A helical surface that mixes arginines and glutamates with exposed hydrophobic side chains poses an awkward problem for an antibody. Covering the greasy patches also takes water away from the neighboring charges, which then need new partners. This was the kind of site presented by a hemerythrin-like domain-containing protein from Nocardia terpenica.

The target sequence, possibly one domain of the protein, was: MMILVHNAFRRDLNRLRIIATDAATDPAALAALRTAWQTFSEYLVIHHTAEDDTLWPISGERLGDRTDRATLLTDMVDEHAQLDPLLAAVETDLAEGHTSVLPMRFERLAEVLVAHLDHEETAALPLTRSRH

The starting antibody Fv was: VH: EVQLQESGPSLVKPSQTLSLTCSVTGDSISSFGWSWIRKFPGNKLEYMGYISSQGNTFYHPSLKSRISITRDTSKNQHYLQLSSVTTEDTATYYCANFSLEYWGEGTLVTVSA VL: DIVLTQSPATLSVTPGDSVSLSCRASQSVGEFLHWYQQKSHESPRLLIKYISSLESGIPSRFSGSGSGTDFTLSINSVETEDFGMYFCQQDNDAPWTFGGGTKLEIK

Computed backbone of the complex, before any changes:
């Protein structure tokens, strides 16, 4: 389940990156980008909120005898928080029409988000498997 | 443990093209863009440009007529070309990932007649 | 272009001192202000990203603060390995720019 959702985020993020290259010169591309961004960002926030509120607390109990449990949960929460300024920057650029910087914004977002998703899958994989 | 290593000539004559290679080894950072940075004598750092994971480029406006950043994903390498160099292009050149978290060791390139 | 002005240019201190390094931007860079350390014969090393987020593996004696145009890197109780150059960097607006650096040296 988590890997399928993460692969959807990776796919949709790649689509956003492609659309963003055209947004400065193509009004239809900008309109498509705004719509796709709204859906992507809303779903990402929902996903991370569910992880922070439910998944990490429950997973922490399953890792409870390990000395690094607090570090794992702190890392995940911190990595979610690192996304906040990147998401806000895209929102501002789209709202104010700063379209020439959008390809750079999405490249930065992709680097941070994909690294986070990879870390989450590695660290949380034992907790998402019901048997192995 | 991602490692980046610059390679290329250390001496280039004025008006020639400076060509550098960045080789990436270790775990792949295939979703990253790649950056080039240089440090002039006197400790001034200049961001030169990047190539994105999609192959799109951004170049510093002052270099845009002379710079080319390309890559070969099959060799896990990316390349910097800077044409029509002058002595003012003498610097230590670094490659890095897009977010500038992982840097190569740097290579000094001297432009001299 | 956004100019980042770092001060002081050189700061001479004794190990154990606490110090603050200033970075001022010619216009707002939002949260897109980062700090790098570079020691002699080494590559730059990312210390702090997004004003105050400490990079993994960086000692907690380093901290960052500020907003808008005025930013500070603080080192609580300087250690001998901390001497070197410190640069701020912005990636809010293209072209991305670095400050001129502050040299932290032993008194």
């Amino acid at each position: 389940m988590m890997i399928l959702v993460h692969n959807a985020f990776r796919r949709d993020l790649n689509r956003l990156r492609i659309i963003a290259t055209d947004a400065a010169t193509d009004p239809a591309a900008l309109a498509a980008l705004r719509t796709a961004w709204q859906t992507f960002s809303e779903y990402l926030v929902i996903h991370h909120t569910a992880e922070d509120d439910t998944l990490w607390p429950i997973s922490g109990e399953r890792l409870g005898d390990r000395t690094d449990r607090a570090t794992l949960l702190t890392d995940m929460v911190d990595e979610h928080a690192q996304l906040d300024p990147l998401l806000a920057a895209v929102e501002t650029d789209l709202a104010e029409g700063h379209t020439s910087v959008l390809p750079m914004r999405f490249e930065r977002l992709a680097e941070v988000l994909v690294a986070h998703l990879d870390h989450e899958e590695t660290a949380a994989l034992p907790l998402t498997r019901s048997r192995h | 443990e991602v490692q980046l290593q610059e390679s290329g000539p250390s001496l280039v004559k004025p008006s020639q093209t400076l060509s550098l290679t960045c080789s990436v080894t270790g775990d792949s950072i295939s979703s990253f863009g790649w950056s080039w940075i240089r440090k002039f004598p006197g400790n001034k750092l200049e961001y030169m440009g990047y190539i994105s994971s999609q192959g799109n480029t951004f170049y510093h406006p002052s270099l845009k007529s002379r710079i080319s950043i390309t890559r070969d994903t099959s060799k896990n390498q990316h390349y910097l070309q800077l044409s029509s160099v002058t002595t003012e292009d003498t610097a230590t050149y670094y490659c890095a990932n897009f977010s500038l978290e992982y840097w190569g060791e740097g290579t000094l390139v001297t432009v001299s007649a | 272009d956004i100019v980042l002005t770092q001060s002081p240019a050189t700061l001479s201190v004794t190990p154990g001192d606490s110090v603050s390094l200033s970075c001022r931007a010619s216009q707002s860079v939002g949260e897109f202000l980062h700090w790098y350390q570079q020691k002699s014969h080494e590559s730059p090393r990312l210390l702090i990203k997004y004003i105050s987020s400490l990079e993994s593996g960086i000692p907690s004696r380093f901290s960052g603060s500020g907003s808008g145009t005025d930013f500070t890197l603080s080192i609580n109780s300087v250690e001998t390995e901390d001497f070197g150059m410190y640069f701020c960097q912005q990636d809010n607006d293209a072209p991305w720019t670095f400050g001129g650096g502050t040299k932290l040296e032993i008194k």

All structures and effects on binding described here were computed, not measured. HC and LC mark the binder's heavy and light chains, and residues with neither label belong to the target. Numbering runs sequentially along each chain and follows no antibody scheme. Each mutant was built on the current lead, initially the starting design, and compared with it.

The first mutation, HC S99K, replaced a CDR-H3 serine that hydrogen-bonded to E111 through both its backbone and its side chain. The mutant ranked far worse, and no reliable pose emerged. A lysine near a glutamate looks attractive on paper, but its long side chain probably could not reproduce the close geometry of the hydroxyl.

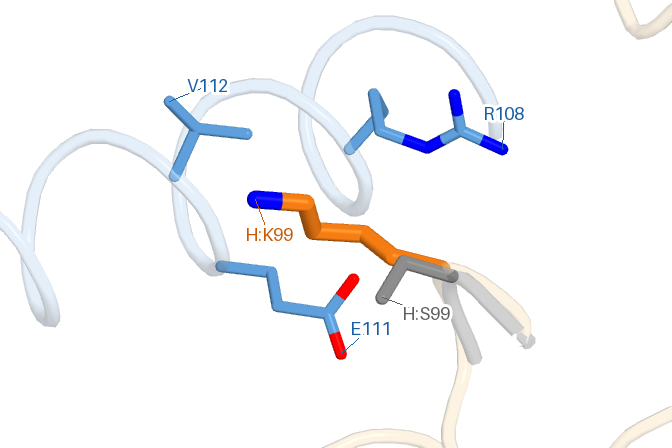
HC S99K overlaid on the current lead's pose near R108, E111 and V112, with the old side chain in gray, the new one in orange and target residues in blue. Dashes in these pictures mark polar contacts in a single prediction; the text follows the consensus of the predictions, so the two can differ.

In CDR-H1, HC F32I exchanged an aromatic ring that rested against E111 for a branched aliphatic group. This was expected to hurt binding. The complex could not be modelled with confidence, so the reason was uncertain, but hydrophobicity alone did not seem to replace the flat ring.

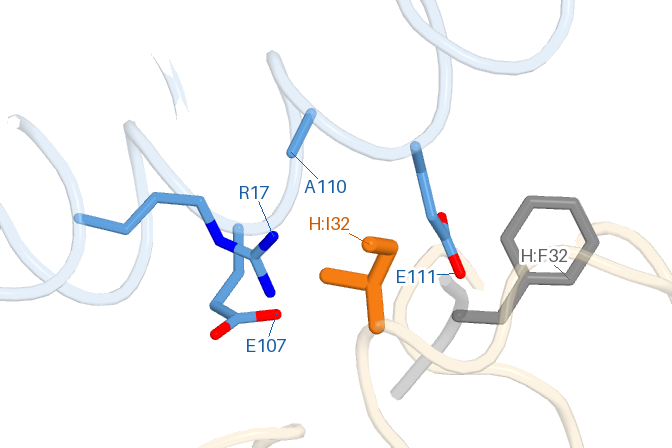
HC F32I beside R17, E107, A110 and E111.

HC S53V altered a CDR-H2 serine that made a hydrogen bond to R17 and a backbone hydrogen bond to E107. It underperformed badly in silico and gave no dependable pose. Valine has no hydroxyl, and it likely crowded two charged residues while offering neither a polar side chain.

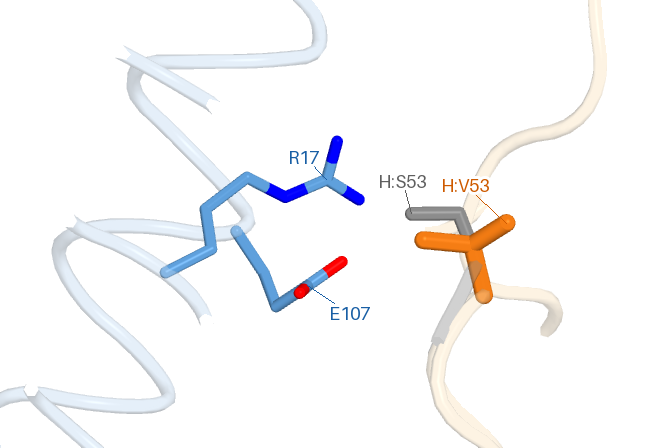
HC S53V with R17 and E107.

HC S99A trimmed the serine that was doubly bonded to E111 down to a methyl side chain. The result was a far poorer predicted binder, with no trustworthy placement on the target. Since a small replacement had fared as badly as a long one, loss of the hydroxyl was the simplest explanation for both.

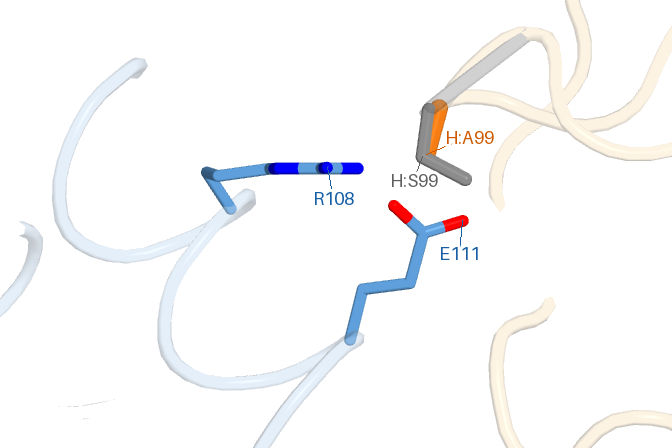
HC S99A near R108 and E111.

LC A94Q lengthened a CDR-L3 residue that had no consistent contact with the target. This mutant ranked far higher and became the current lead. The glutamine only grazed M104, while HC F98 gained a backbone hydrogen bond to E111 and HC S52 lost its packing against E107. The interface may have settled differently, but these modest changes did not explain so large a gain.

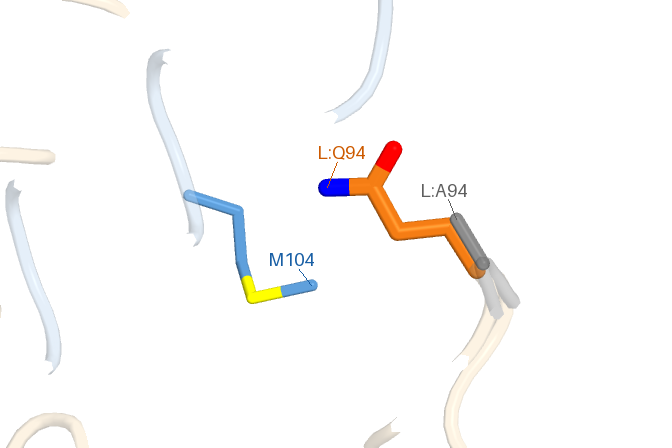
LC A94Q next to M104.

HC N56Y + LC Y50F + LC D91Y changed an asparagine hydrogen-bonded to T21, a tyrosine lying against P85 and L86, and an aspartate salt-bridged to R108. The combination ranked far lower, and its binding mode was left unresolved. Removing the arginine's charge partner was a plausible cost, although the effects of the three mutations could not be separated.

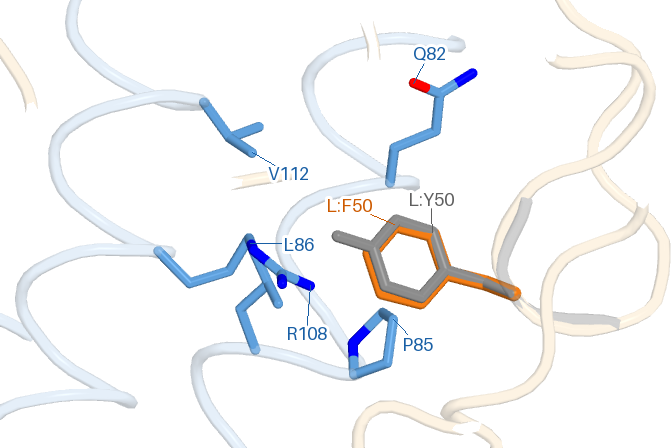
LC Y50F overlaid on the current lead's pose, among Q82, P85, L86, R108 and V112.

LC F32G removed the CDR-L1 ring that covered L86 and A89. It ranked worse. Glycine made no lasting contact with the target, which presumably left that hydrophobic patch less well covered.

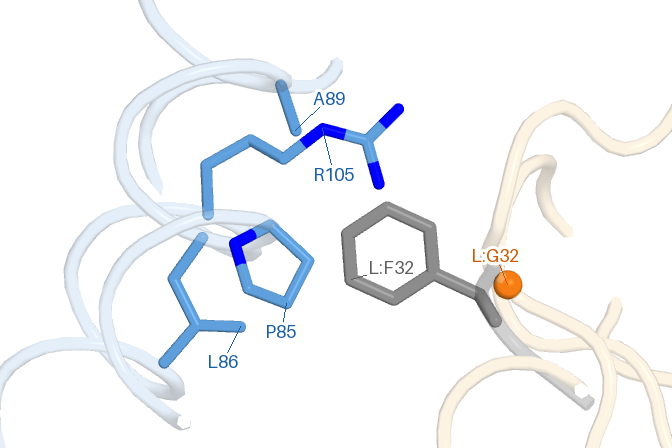
LC F32G facing P85, L86, A89 and R105.

HC S52L put a larger, nonpolar side chain where a CDR-H2 serine only brushed E107. The mutant outperformed the current lead in silico and took its place. Leucine packed against P103, M104 and E107, and its reach to the nonpolar proline and methionine probably accounted for the benefit. Elsewhere, HC F32 gained contact with R17, LC F32 met R108, and LC D91 added a backbone hydrogen bond to R108. In exchange, the HC F98 backbone bond to E111, the HC S99 contact with R108 and a hydrogen bond from LC K49 to Q82 disappeared.

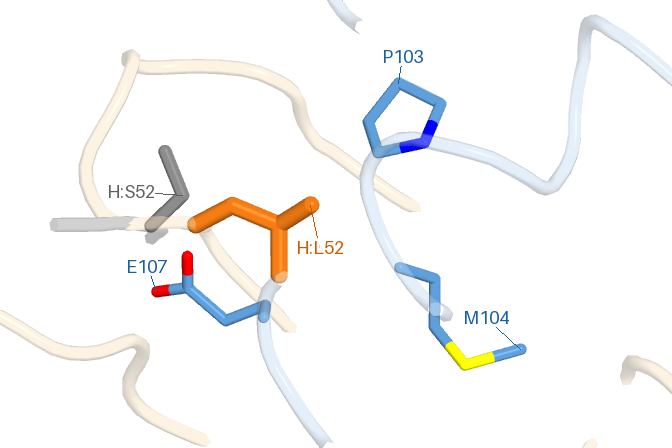
HC S52L with P103, M104 and E107.

Next came HC L52F + HC S53N + HC F98I. These mutations altered the new leucine, the adjacent serine bonded to R17 and E107, and a CDR-H3 ring that touched M104, E107, R108 and E111. Together they were expected to hurt binding severely. No credible pose was found, and any of the three might have disturbed the closely fitted cluster around E107.

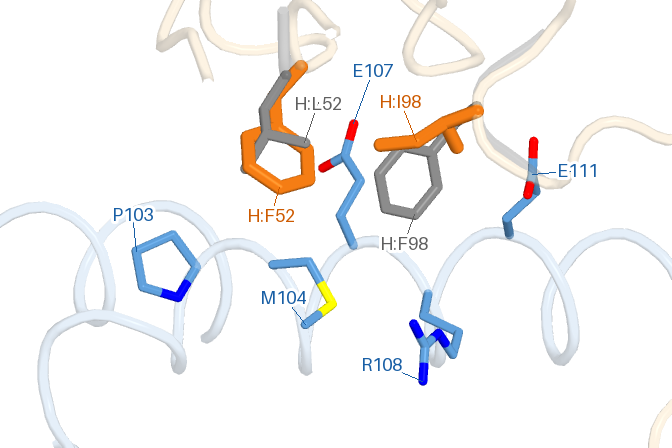
HC L52F and HC F98I overlaid on the current lead's pose, with P103, M104, E107, R108 and E111.

LC D93S removed a negative charge from a CDR-L3 position that had no regular partner on the target. The ranking was essentially unchanged, and the mutation was not kept. Serine also stayed clear of the target, suggesting that this side chain mattered little to the interface.

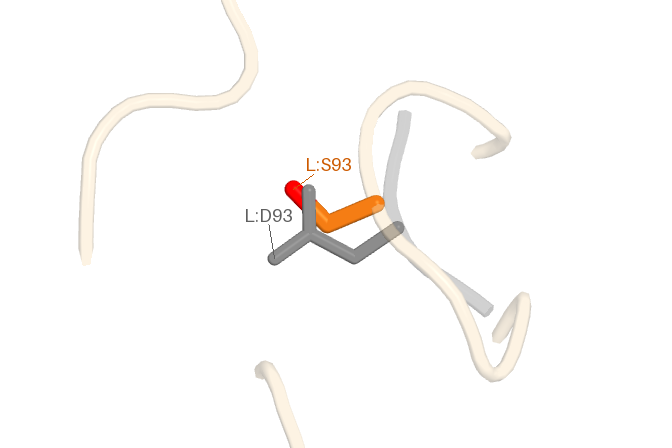
LC D93S, with no target residue close enough to be drawn.

HC F32S + LC F32W + LC Q94I involved both chains. HC F32 lay against R17, E107, A110, E111 and V114, LC F32 covered P85, L86, A89 and R108, and LC Q94 skimmed M104. The mutant was a poorer predicted binder. The serine only just reached E107, the tryptophan kept all of its predecessor's partners except A89, and the isoleucine made no stable contact. HC S99 also lost its backbone bond to E111, LC Y50 left L86, and HC E101 came near the like-charged E111. Losing the broad HC F32 contact was a likely contributor, though it was not tested alone here.

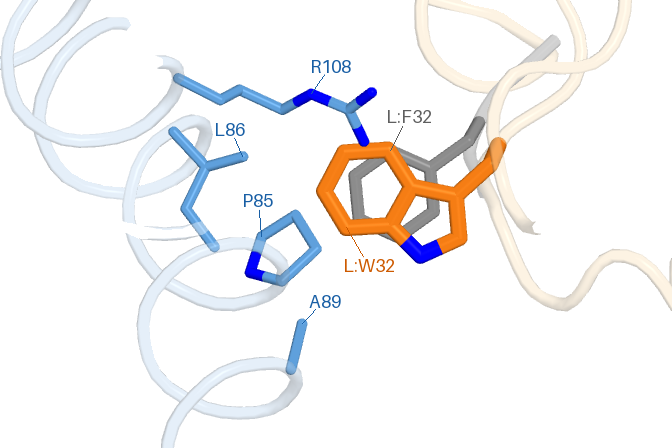
LC F32W against P85, L86, A89 and R108.

LC E31A + LC N92Y + LC P95A replaced a glutamate resting on P85, an asparagine with a backbone hydrogen bond to R105, and a proline with no persistent target contact. This mutant ranked better, and all three mutations passed into the current lead. LC A31 still touched P85, LC Y92 kept the backbone bond, and LC A95 remained out of contact. The one addition was LC Q94 packing against V101. A subtle reshaping of CDR-L3 was possible, but no single mutation could be credited.

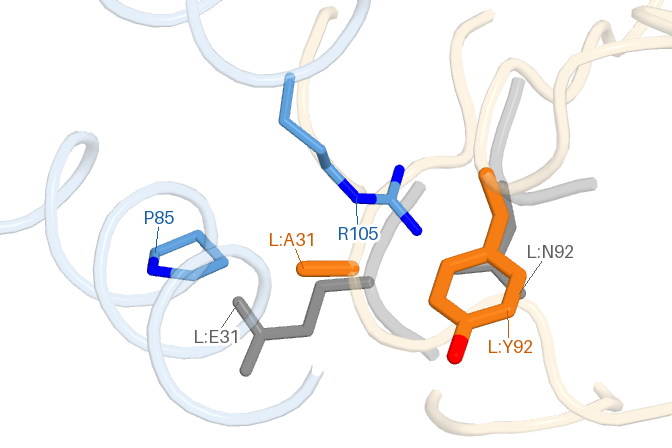
LC N92Y and LC E31A with P85 and R105.

LC F32W then appeared alone, enlarging the ring that sat on P85, L86 and A89. It ranked far worse. Tryptophan now touched A89 and R105, leaving P85 and L86 behind. HC F98 regained its backbone bond to E111, but contacts were lost between HC F32 and R17, LC A31 and P85, and LC Q94 and V101. In this background, the bulkier ring appeared to shift the fit across both chains.

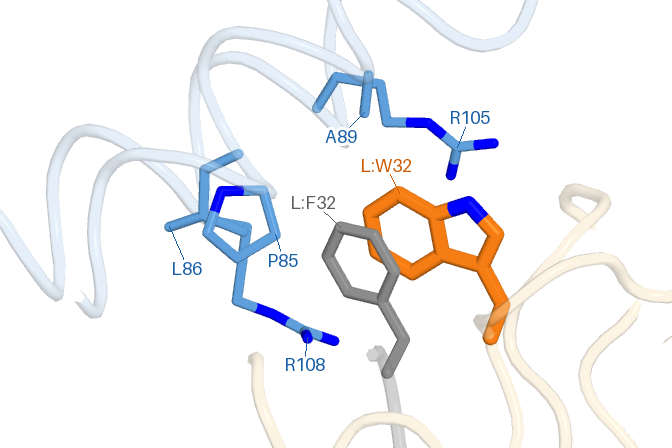
LC F32W among P85, L86, A89, R105 and R108.

HC Y50H + LC F32S + LC S53N changed a tyrosine on M104, the same phenylalanine over P85, L86 and A89, and a CDR-L2 serine against Q82. The mutant underperformed in silico. Neither the histidine nor the new serine held a contact, and the asparagine scarcely reached Q82. LC Q94 gained a hydrogen bond to the backbone of S100, while HC N97 lost its bond to E111 and LC A31 came away from P85. Reduced aromatic packing was a reasonable explanation, consistent with LC F32G, though each mutation's share was unknown.

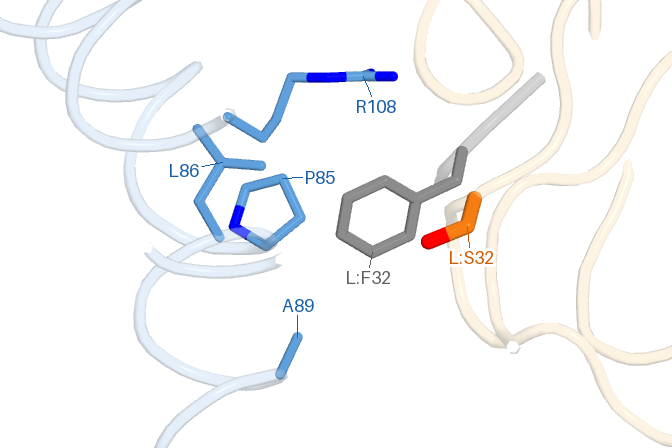
LC F32S near P85, L86, A89 and R108.

LC D91Y, previously part of a combination, was now the only mutation, replacing the aspartate that packed against R108 and formed a salt bridge with it. It ranked lower. Tyrosine preserved the packing but could not supply the charge, and a new contact between HC Q54 and T21 apparently did not compensate. This pointed to the salt bridge as the aspartate's useful contribution.

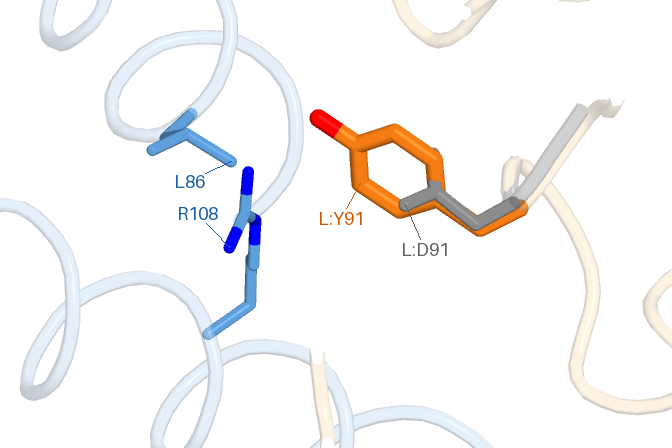
LC D91Y beside L86 and R108.

LC Q94E turned the glutamine lying against V101 into an acid of nearly identical shape. It ranked about level with the current lead, which kept its glutamine. Glutamate made the same V101 contact, so side-chain shape may have mattered more here than charge.

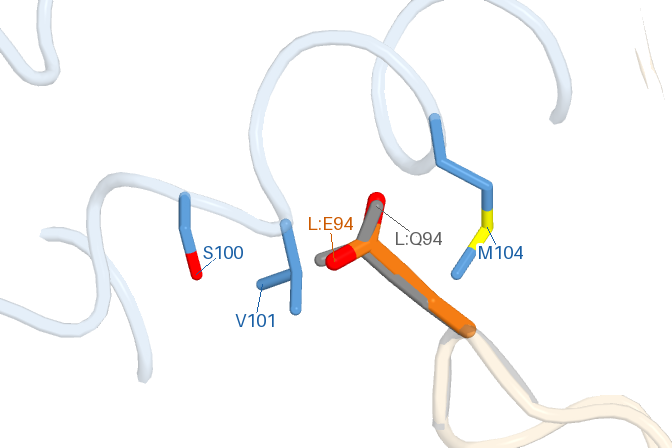
LC Q94E with S100, V101 and M104.

The best design overall carried HC S52L + LC E31A + LC N92Y + LC A94Q + LC P95A. It was a far better predicted binder than the starting Fv, and its interface was modelled with confidence.

Its sequence was: VH: EVQLQESGPSLVKPSQTLSLTCSVTGDSISSFGWSWIRKFPGNKLEYMGYILSQGNTFYHPSLKSRISITRDTSKNQHYLQLSSVTTEDTATYYCANFSLEYWGEGTLVTVSA VL: DIVLTQSPATLSVTPGDSVSLSCRASQSVGAFLHWYQQKSHESPRLLIKYISSLESGIPSRFSGSGSGTDFTLSINSVETEDFGMYFCQQDYDQAWTFGGGTKLEIK

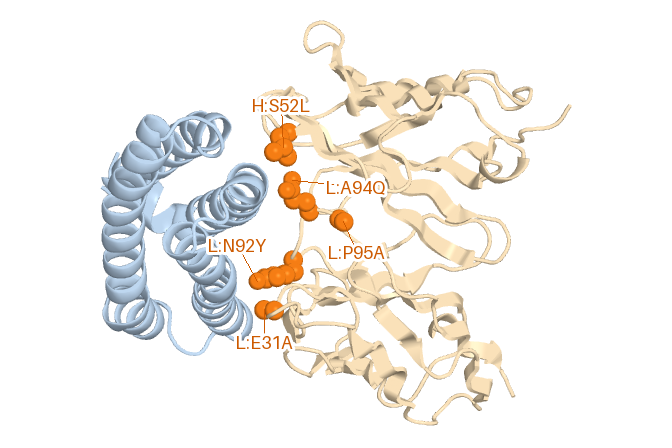
The whole final complex, with the target in pale blue, the binder in pale orange and the side chains that differ from the start as orange spheres.

For this target, the predictions favored short polar side chains placed closely against the charged residues. These were serine at HC 99 for E111, serine at HC 53 for R17 and E107, and aspartate at LC 91 for R108. Around them, the preferred packing came from phenylalanine at HC 32 across R17, A110, E111 and V114, phenylalanine at LC 32 over P85, L86 and A89, and leucine at HC 52 against P103 and E107. HC N97 also bonded to E111, and HC Y50, HC F98 and LC W96 surrounded M104, although none of these was tested individually.

At the edge of the site, glutamine at LC 94 was strongly favored over alanine, and glutamate served about as well. LC A31, LC Y92 and LC A95 were supported only as a group. The predictions argued against removing the hydroxyls at HC 53 and HC 99, trading the R108 salt bridge for packing alone, shrinking either position 32 phenylalanine, or enlarging the LC one to tryptophan.